# Nanobody substitutions against a DUF982 domain protein

The site on this DUF982 domain-containing protein from Xanthobacteraceae mixed hydrophobic side chains with charged groups and exposed backbone. A binder had to cover the greasy surface without burying nearby polar groups unpartnered.

Target sequence: MKSIDISRHTDFRPQPVQIRVGSEDIEVRSLNCAIDLIRSLRHDRLGNYAEMLLVQLEAAREPEQQAKAWTAFRTWSTACGLDAQIARAA

Starting nanobody (VHH): QVQLVESGGGSVQPGESLRLSCQASGRLSDFFLMAWYRQAPGKQRELVARIVGESNIKYGDSAWGRFTISRDNTRNTVYLQMTSLNVEDTAVYYCNGKIAYIEIPWRTEDYWGRGTQVTVSS

Co-folded model of the target and the binder:
């Protein structure tokens, strides 16, 4: 799989998140890719959570902030059913 | 009703270049994912290139290094620049777009163009 990753501000390189949208498996490898993904979606139902997540992602400048923002992105993707691994042991 | 219309196909010789265009009748920015697929006679449709948002790009194995997908929301157009074409690239090339709605569960709408023929022959 060949993907292009565009880092926005620093050398922050998180463990990539694999998400599933319909039949598409999408690899998200940077904060910029996460921001771009969320902005490209129709936000009819997410309301404030997706908007607050975007603010957090865009504001993350320091490594600790970036790590926290990445964790928030992973949590959001799992809650929305985007992660193929969200089906934990029931 | 959104429509995707491909253009730019045609006949070329091996080694030549070709640029495909896909025009959206609605707003291209409504699509979280745009892609090019191709289907050669007797083969299954396969991914050539995909762009999520404006910068998250994936290429199929046969296209990597030779083809470039790009997205111009201002012109409502997605492009596929193809270089170093060979006979095995002969296929109908289809434009695909997906609109994603953030719901629980997640919902998508799929849109396909009718295709444009690319023929590479000596």

Numbering runs sequentially along each chain, without an antibody scheme, and substitutions always refer to the binder. All structures and all gains or losses in binding were computed, not measured. Each round modified the best design so far and was compared with it.

## 1. E103D

E103, in CDR3, only grazed target R45 and C80. Predicted binding strength for the E103D variant was about level with the starting design, which was retained. The shorter aspartate formed a salt bridge with target R45, perhaps too exposed to water to add much.

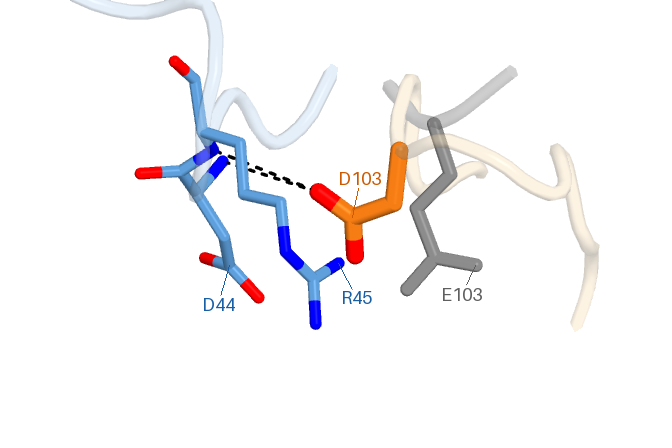
E103D near target D44 and R45, with the old side chain gray, the new one orange and target residues blue. The close-ups each come from a single predicted structure, whose polar contacts are dashed; the text follows the consensus of the predictions, so the two can differ.

## 2. L33F, S55L, Y59N

L33 in CDR1 rested against target E24. In CDR2, S55 hydrogen-bonded to target D36, and Y59 paired its backbone with target K2. Modelled binding was essentially unaffected, and the set was dropped.

F33 reached target V21 and I26 as well as E24. L55 packed against target N32, C33 and D36 but kept only its backbone bond, while N59 lost steady contact. Added packing may have offset lost hydrogen bonds.

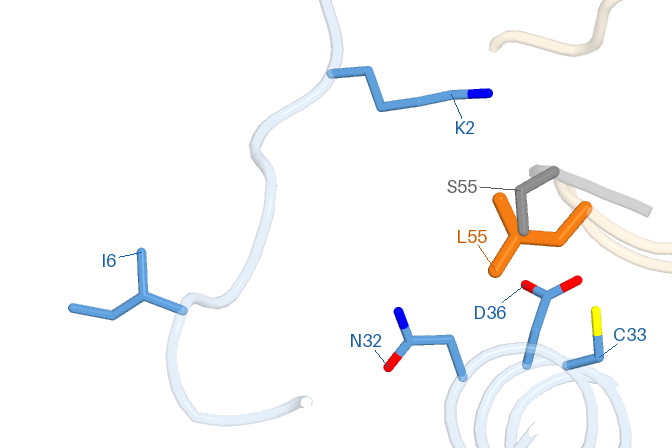
S55L with target N32, C33 and D36.

## 3. G53P

G53, in CDR2, lightly touched target D36 and S40. G53P appeared detrimental to predicted binding and was rejected. No reliable pose emerged. Proline adds bulk and restricts the backbone, either of which could disturb a turn lying close to the target helix.

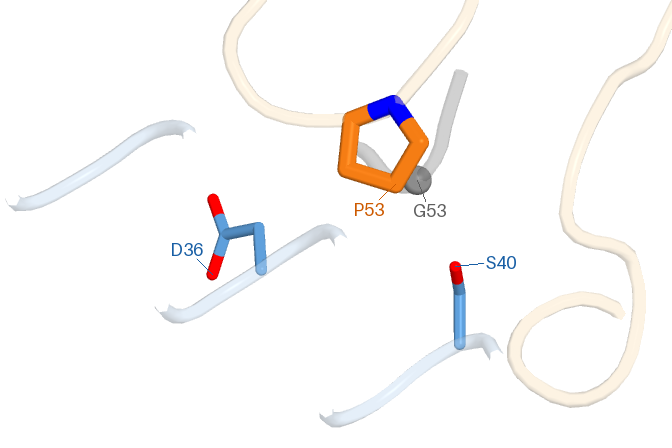
G53P beside target D36 and S40.

## 4. A100S

A100, in CDR3, had marginal contact with target V21, L41 and R42. Predicted binding was stronger for the A100S variant, which became the best design so far.

S100 made a backbone-to-backbone hydrogen bond with target R42. Binder K98 gained a salt bridge to target E24, binder I102 reached target C80, and binder E103 bonded to the target R45 backbone. Binder W106 left target V21 and L41, and binder E54 lost its bond to target D36. Serine probably helped by resettling CDR3, since its own new bond did not use the hydroxyl.

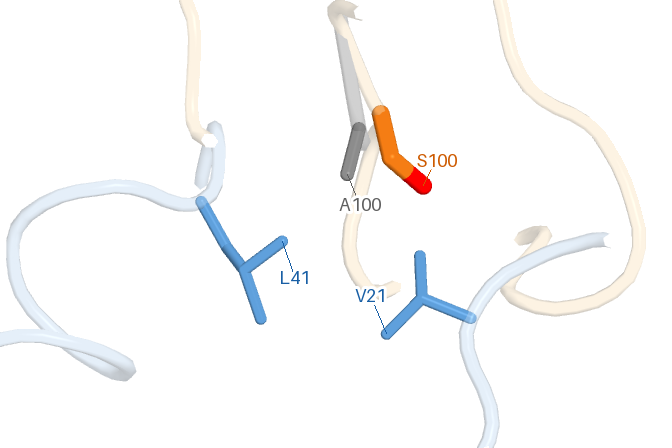
A100S near target V21 and L41.

## 5. Y101S, W106D

In CDR3, Y101 lay against target R42 and D44, while W106 now merely brushed target G22. The pair enhanced computed binding and was carried forward.

S101 still touched target R42, and D106 remained barely in contact with target G22. These contacts did not explain the gain, and neither substitution was tested alone.

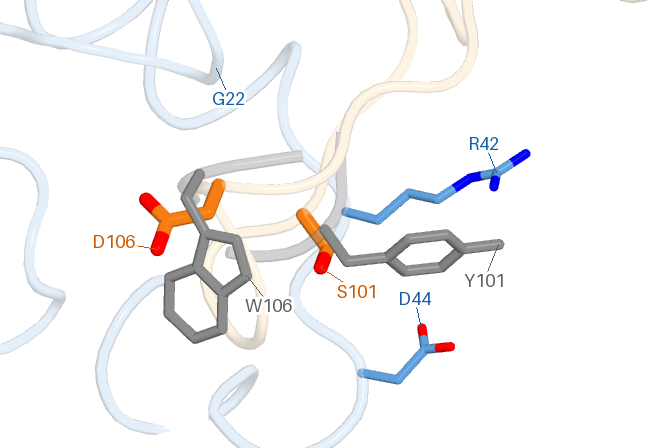
Y101S and W106D with target G22, R42 and D44.

## 6. F32R, S55M

F32, in CDR1, covered target V21, I26, S40 and L41, and S55 hydrogen-bonded to target D36. The pair appeared severely detrimental to predicted binding and was discarded.

The complex could not be modelled with confidence. Arginine would bring charge onto a largely hydrophobic patch. Since position 55 had accepted leucine in round 2, F32R was the likelier cause.

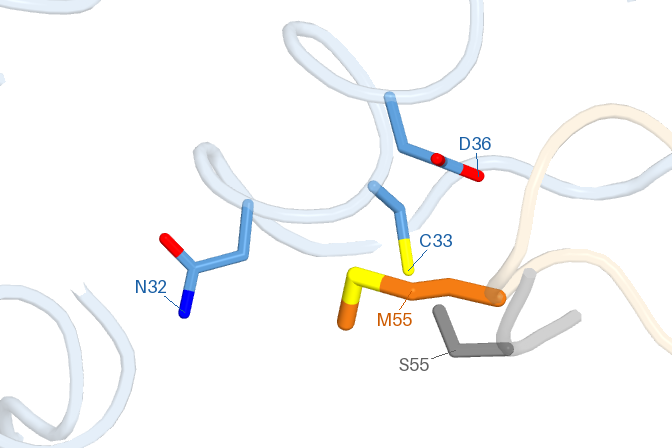
S55M with target N32, C33 and D36.

## 7. L28I, N56L

L28 in CDR1 had no lasting target contact. N56 in CDR2 bonded to the target E27 backbone and touched target C33. Predicted binding for this variant stayed about level, so it was not adopted.

I28 also stayed off the target. L56 exchanged the hydrogen bond for packing against target I26, C33 and L37, apparently an even trade.

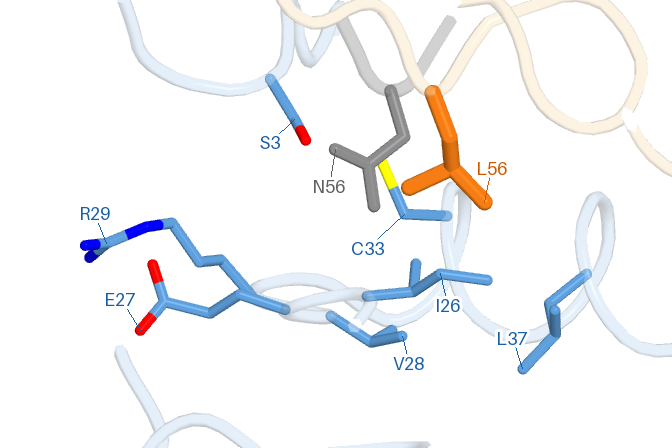
N56L among target I26, E27, C33 and L37.

## 8. E103D

In the remodelled CDR3, E103 lay along target H43, R45 and L46 and hydrogen-bonded to the backbone of target D44, R45 and L46. E103D left modelled binding about the same and was not kept.

Aspartate preserved those bonds, and binder S101 gained one to the target R42 backbone. However, the new carboxylate sat near target D44, where repulsion may have cancelled any benefit.

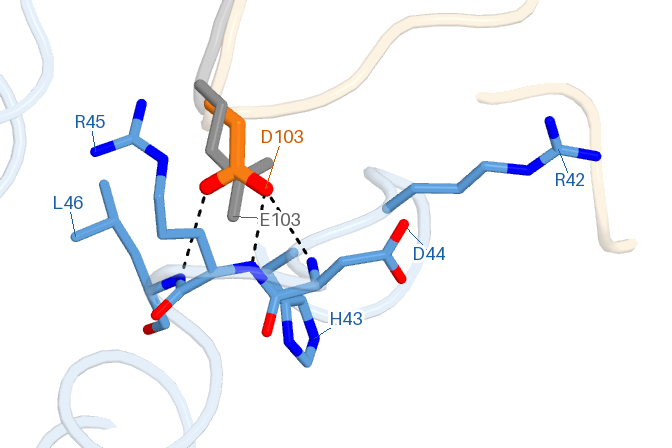
E103D beside the target loop from R42 to L46.

## 9. D30M, R50N, N56H

D30 in CDR1 grazed target S40. R50 in CDR2 formed a salt bridge with target E24 and bonded to the target D25 backbone, while N56 engaged target E27 and C33. The combination appeared detrimental to predicted binding and was rejected.

M30 remained peripheral, and H56 kept the asparagine's contacts while adding target I26. N50 barely reached target E24, although binder K58 took over bonding to target D25. The missing salt bridge was the most plausible cost.

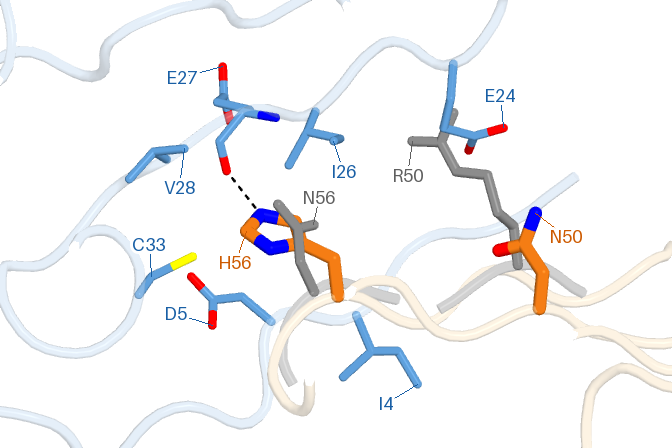
N56H and R50N with target E24, I26, E27 and C33.

## 10. S100Y

S100 paired its backbone with target R42. Predicted binding was weaker for the S100Y variant, so serine stayed.

Tyrosine kept that bond and packed against target V21 and L41, but the pose shifted. Binder R50 lost its bond to target D25, binder N56 and K98 lost packing, and binder E103 approached the like-charged target D44. The ring seemingly fitted only by displacing other contacts.

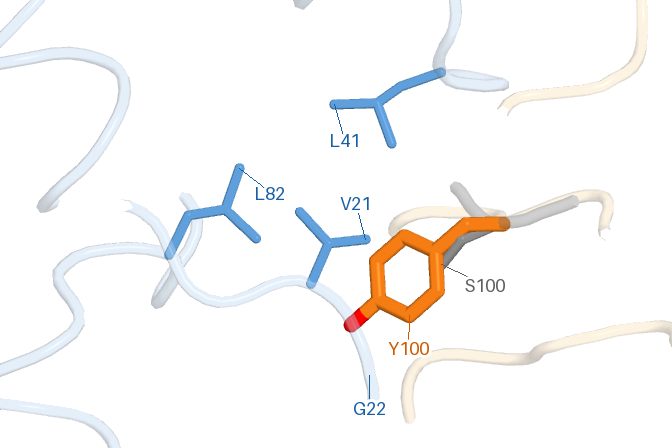
S100Y near target V21, G22, L41 and L82.

## 11. G53L, S55T, K98M

G53 skimmed target D36 and S40, S55 bonded to target D36, and K98 in CDR3 formed a salt bridge with target E24. Together the substitutions sharply diminished computed binding and were dropped.

No dependable pose was found. Methionine could not preserve the salt bridge, and leucine may have crowded the target helix, but their effects could not be separated.

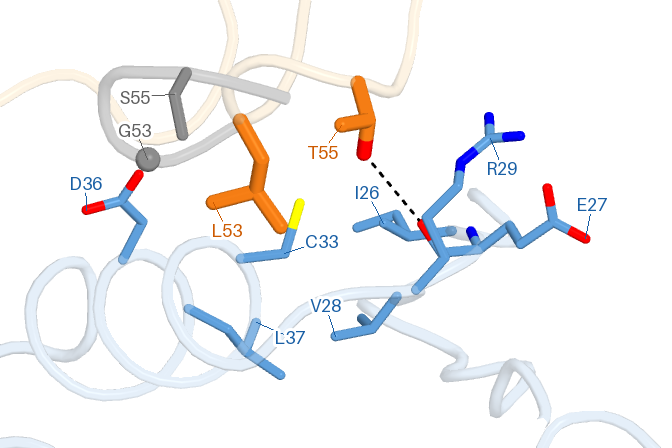
G53L and S55T with target I26, C33, D36 and L37.

## 12. S29Y, G53K, S100D

S29 in CDR1 made no steady contact, G53 lay at the edge of target D36 and S40, and S100 bonded to the target R42 backbone. The set appeared highly detrimental to predicted binding and was rejected.

The binder's placement became uncertain. Losing G53 was again suspect, though aspartate near hydrophobic target V21 and L41 could also have been costly.

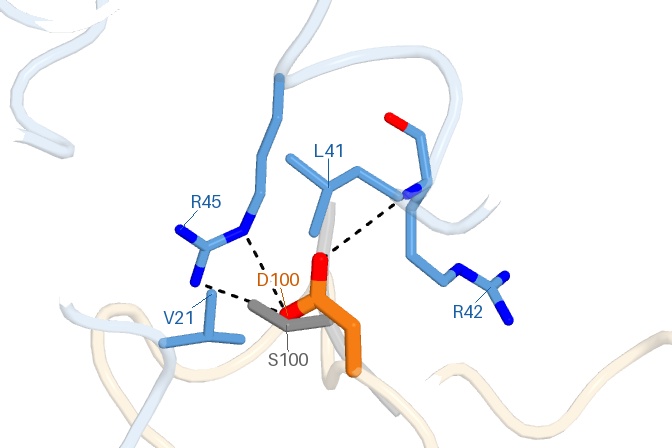
S100D with target V21, L41, R42 and R45.

## 13. F32D, L33F

F32 sat on the patch around target V21, I26 and L41, and L33 leaned on target E24. Predicted binding for this variant was far weaker, and it was discarded.

No convincing pose remained. L33F had been tolerated with other substitutions in round 2, which pointed to F32D: a small carboxylate is a poor cover for hydrophobic side chains.

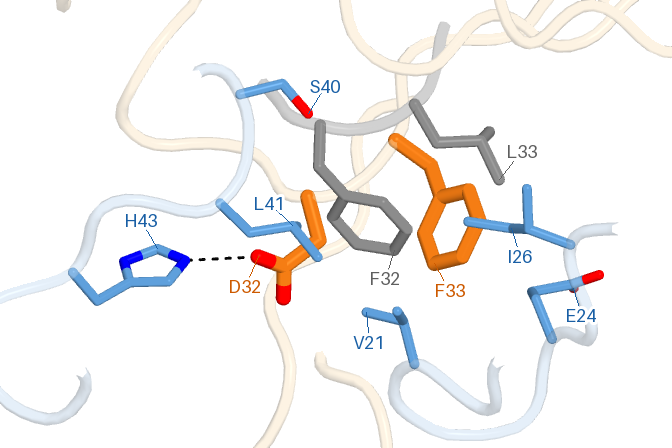
F32D and L33F with target V21, E24, I26 and L41.

## 14. G53F, N56Y

G53 was in slight contact with target D36 and S40, while N56 engaged target E27 and C33. The pair greatly diminished modelled binding and was not kept.

There was no trustworthy pose. Position 56 had held leucine and histidine without losing the pose, whereas every variant replacing G53 lost it. This suggested that the turn needed glycine's small size or flexibility.

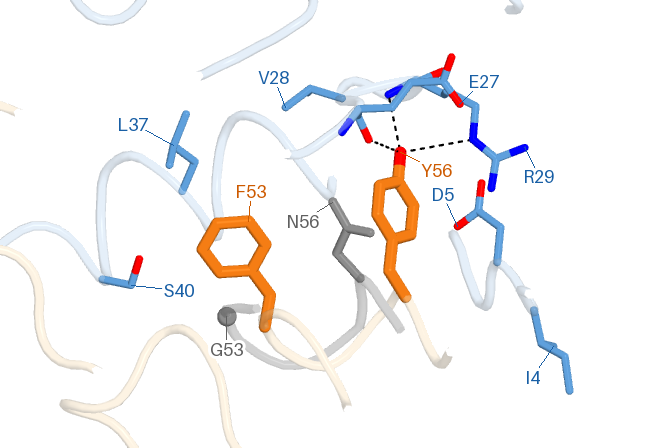
N56Y and G53F with target E27, L37 and S40.

## 15. R50K

R50 engaged the target E24 carboxylate and D25 backbone. R50K appeared inconsequential for predicted binding, and arginine was retained. Lysine reproduced both interactions, suggesting that a long, positively charged side chain mattered more than the guanidinium group itself.

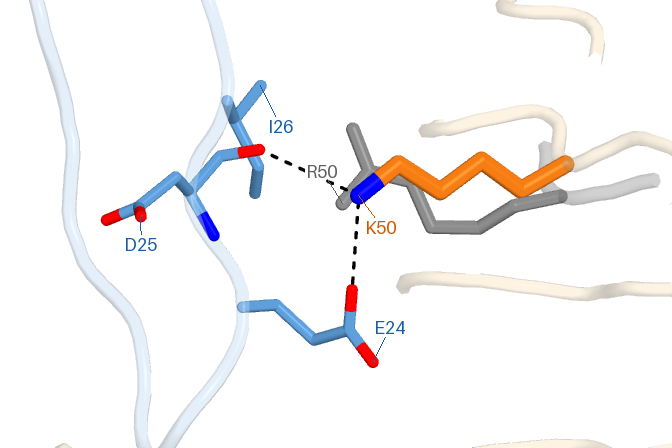
R50K with target E24, D25 and I26.

## 16. S29G, F32H, V52I

S29 had no persistent contact, F32 covered the hydrophobic patch, and V52 in CDR2 packed against target I26. Predicted binding for this variant fell steeply, and it was rejected.

The pose was unresolved. Histidine is aromatic but much more polar than phenylalanine, so the result fitted the earlier losses at position 32. Crowding by isoleucine or loosening by glycine could also have contributed.

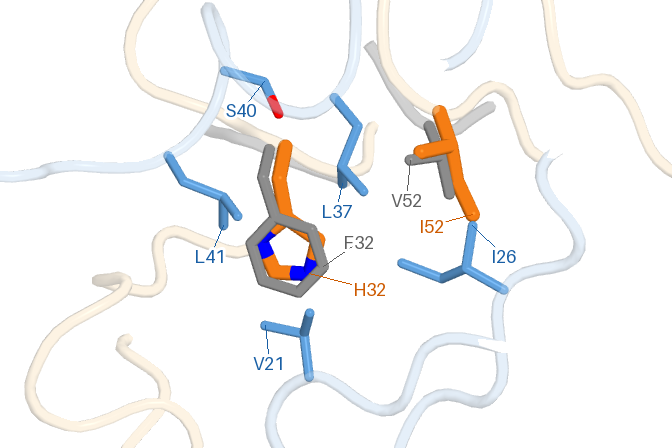
F32H and V52I with target V21, I26, L37 and L41.

## 17. E103K, T108R

In CDR3, E103 bonded to the backbone of target D44, R45 and L46, and T108 touched target V21. The pair diminished computed binding and was dropped.

K103 only packed against target R45, while R108 moved to target G22 and S23, hydrogen-bonding to the latter. The pose shifted: binder I102 gained target L82, but binder S101 and P105 lost contacts. Positive charge beside target R45, or extra bulk at position 108, may have displaced the loop.

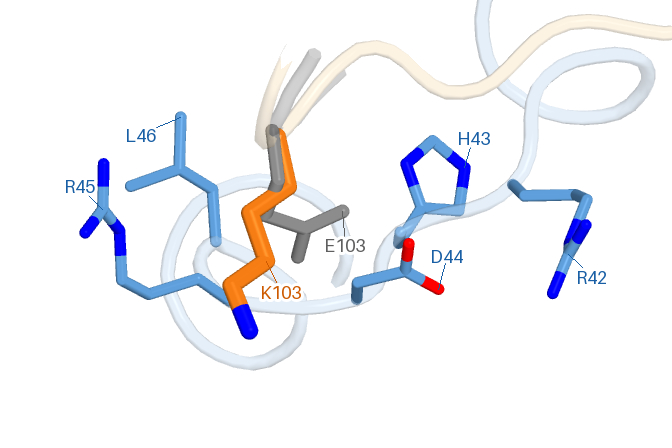
E103K beside the target loop from R42 to L46.

## 18. L33D

L33 packed against target E24. L33D appeared strongly detrimental to predicted binding and was rejected. No credible pose was obtained. Aspartate probably repelled target E24 and disturbed its salt bridges with binder R50 and K98, a problem that neutral phenylalanine had not posed.

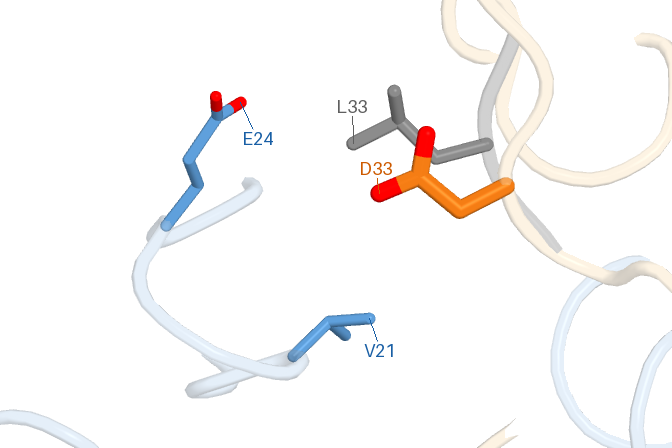
L33D near target V21 and E24.

## 19. E54K, K58S, E103G

In CDR2, E54 barely reached target D36 and K58 had no steady contact. E103 still bonded to the backbone of target D44, R45 and L46. Predicted binding for this variant was stronger, and all three substitutions were kept.

K54 packed against target D36 and bonded to it through its own backbone, replacing an acid near an acid. S58 touched target M1 and hydrogen-bonded to target S3. Binder S55 gained a backbone bond to target I6 and packing on target S7, and binder I57 packed against target I6.

G103 gave up the glutamate's bonds, and binder S101 and P105 lost contacts. A closer CDR2 fit may have outweighed those losses, though no substitution could be credited individually.

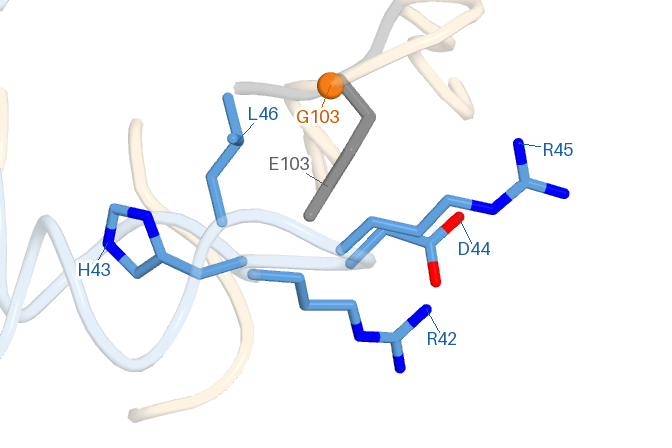
E103G beside the target loop from R42 to L46.

## The best design and what the target wants

The best design carried E54K, K58S, A100S, Y101S, E103G and W106D. It had a confidently modelled interface and was predicted to bind far better than the start.

Final sequence: QVQLVESGGGSVQPGESLRLSCQASGRLSDFFLMAWYRQAPGKQRELVARIVGKSNISYGDSAWGRFTISRDNTRNTVYLQMTSLNVEDTAVYYCNGKISSIGIPDRTEDYWGRGTQVTVSS

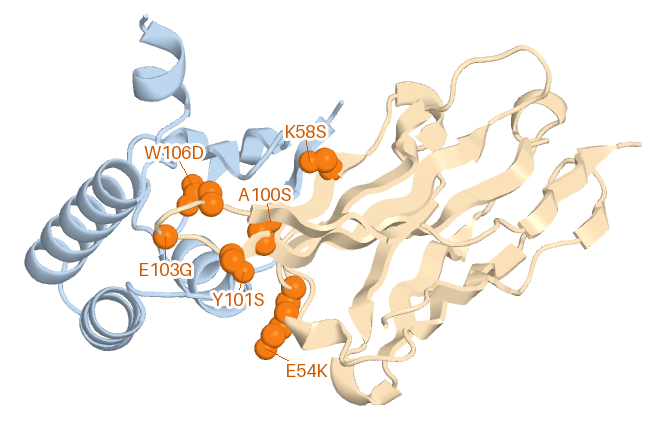
The final complex, with the target pale blue, the binder pale orange and side chains that differ from the start as orange spheres.

The predictions favored hydrophobic cover from binder F32 over target V21, I26 and L41, with binder V52 also on target I26 and binder I102 against target L41, W76, C80 and L82. Around target E24, they favored positive charge from binder K98 and from arginine or lysine at position 50, beside a nonpolar residue at 33.

Backbone pairing carried much of the remaining interface. Binder S55, I57 and Y59 ran along target I6, I4 and K2, while binder S100 and I102 paired with the target loop at R42 and D44. The favored design had glycine at binder position 53 and small serines at 55, 58 and 100.

The predictions argued against an acid at binder position 33, a bulky ring at 100 and replacing G53. Polar or charged residues at 32 and loss of positive charge at 50 or 98 also looked unfavorable, though these were seen only in combinations. Extra contacts alone did not ensure better predicted binding, particularly when they displaced existing ones.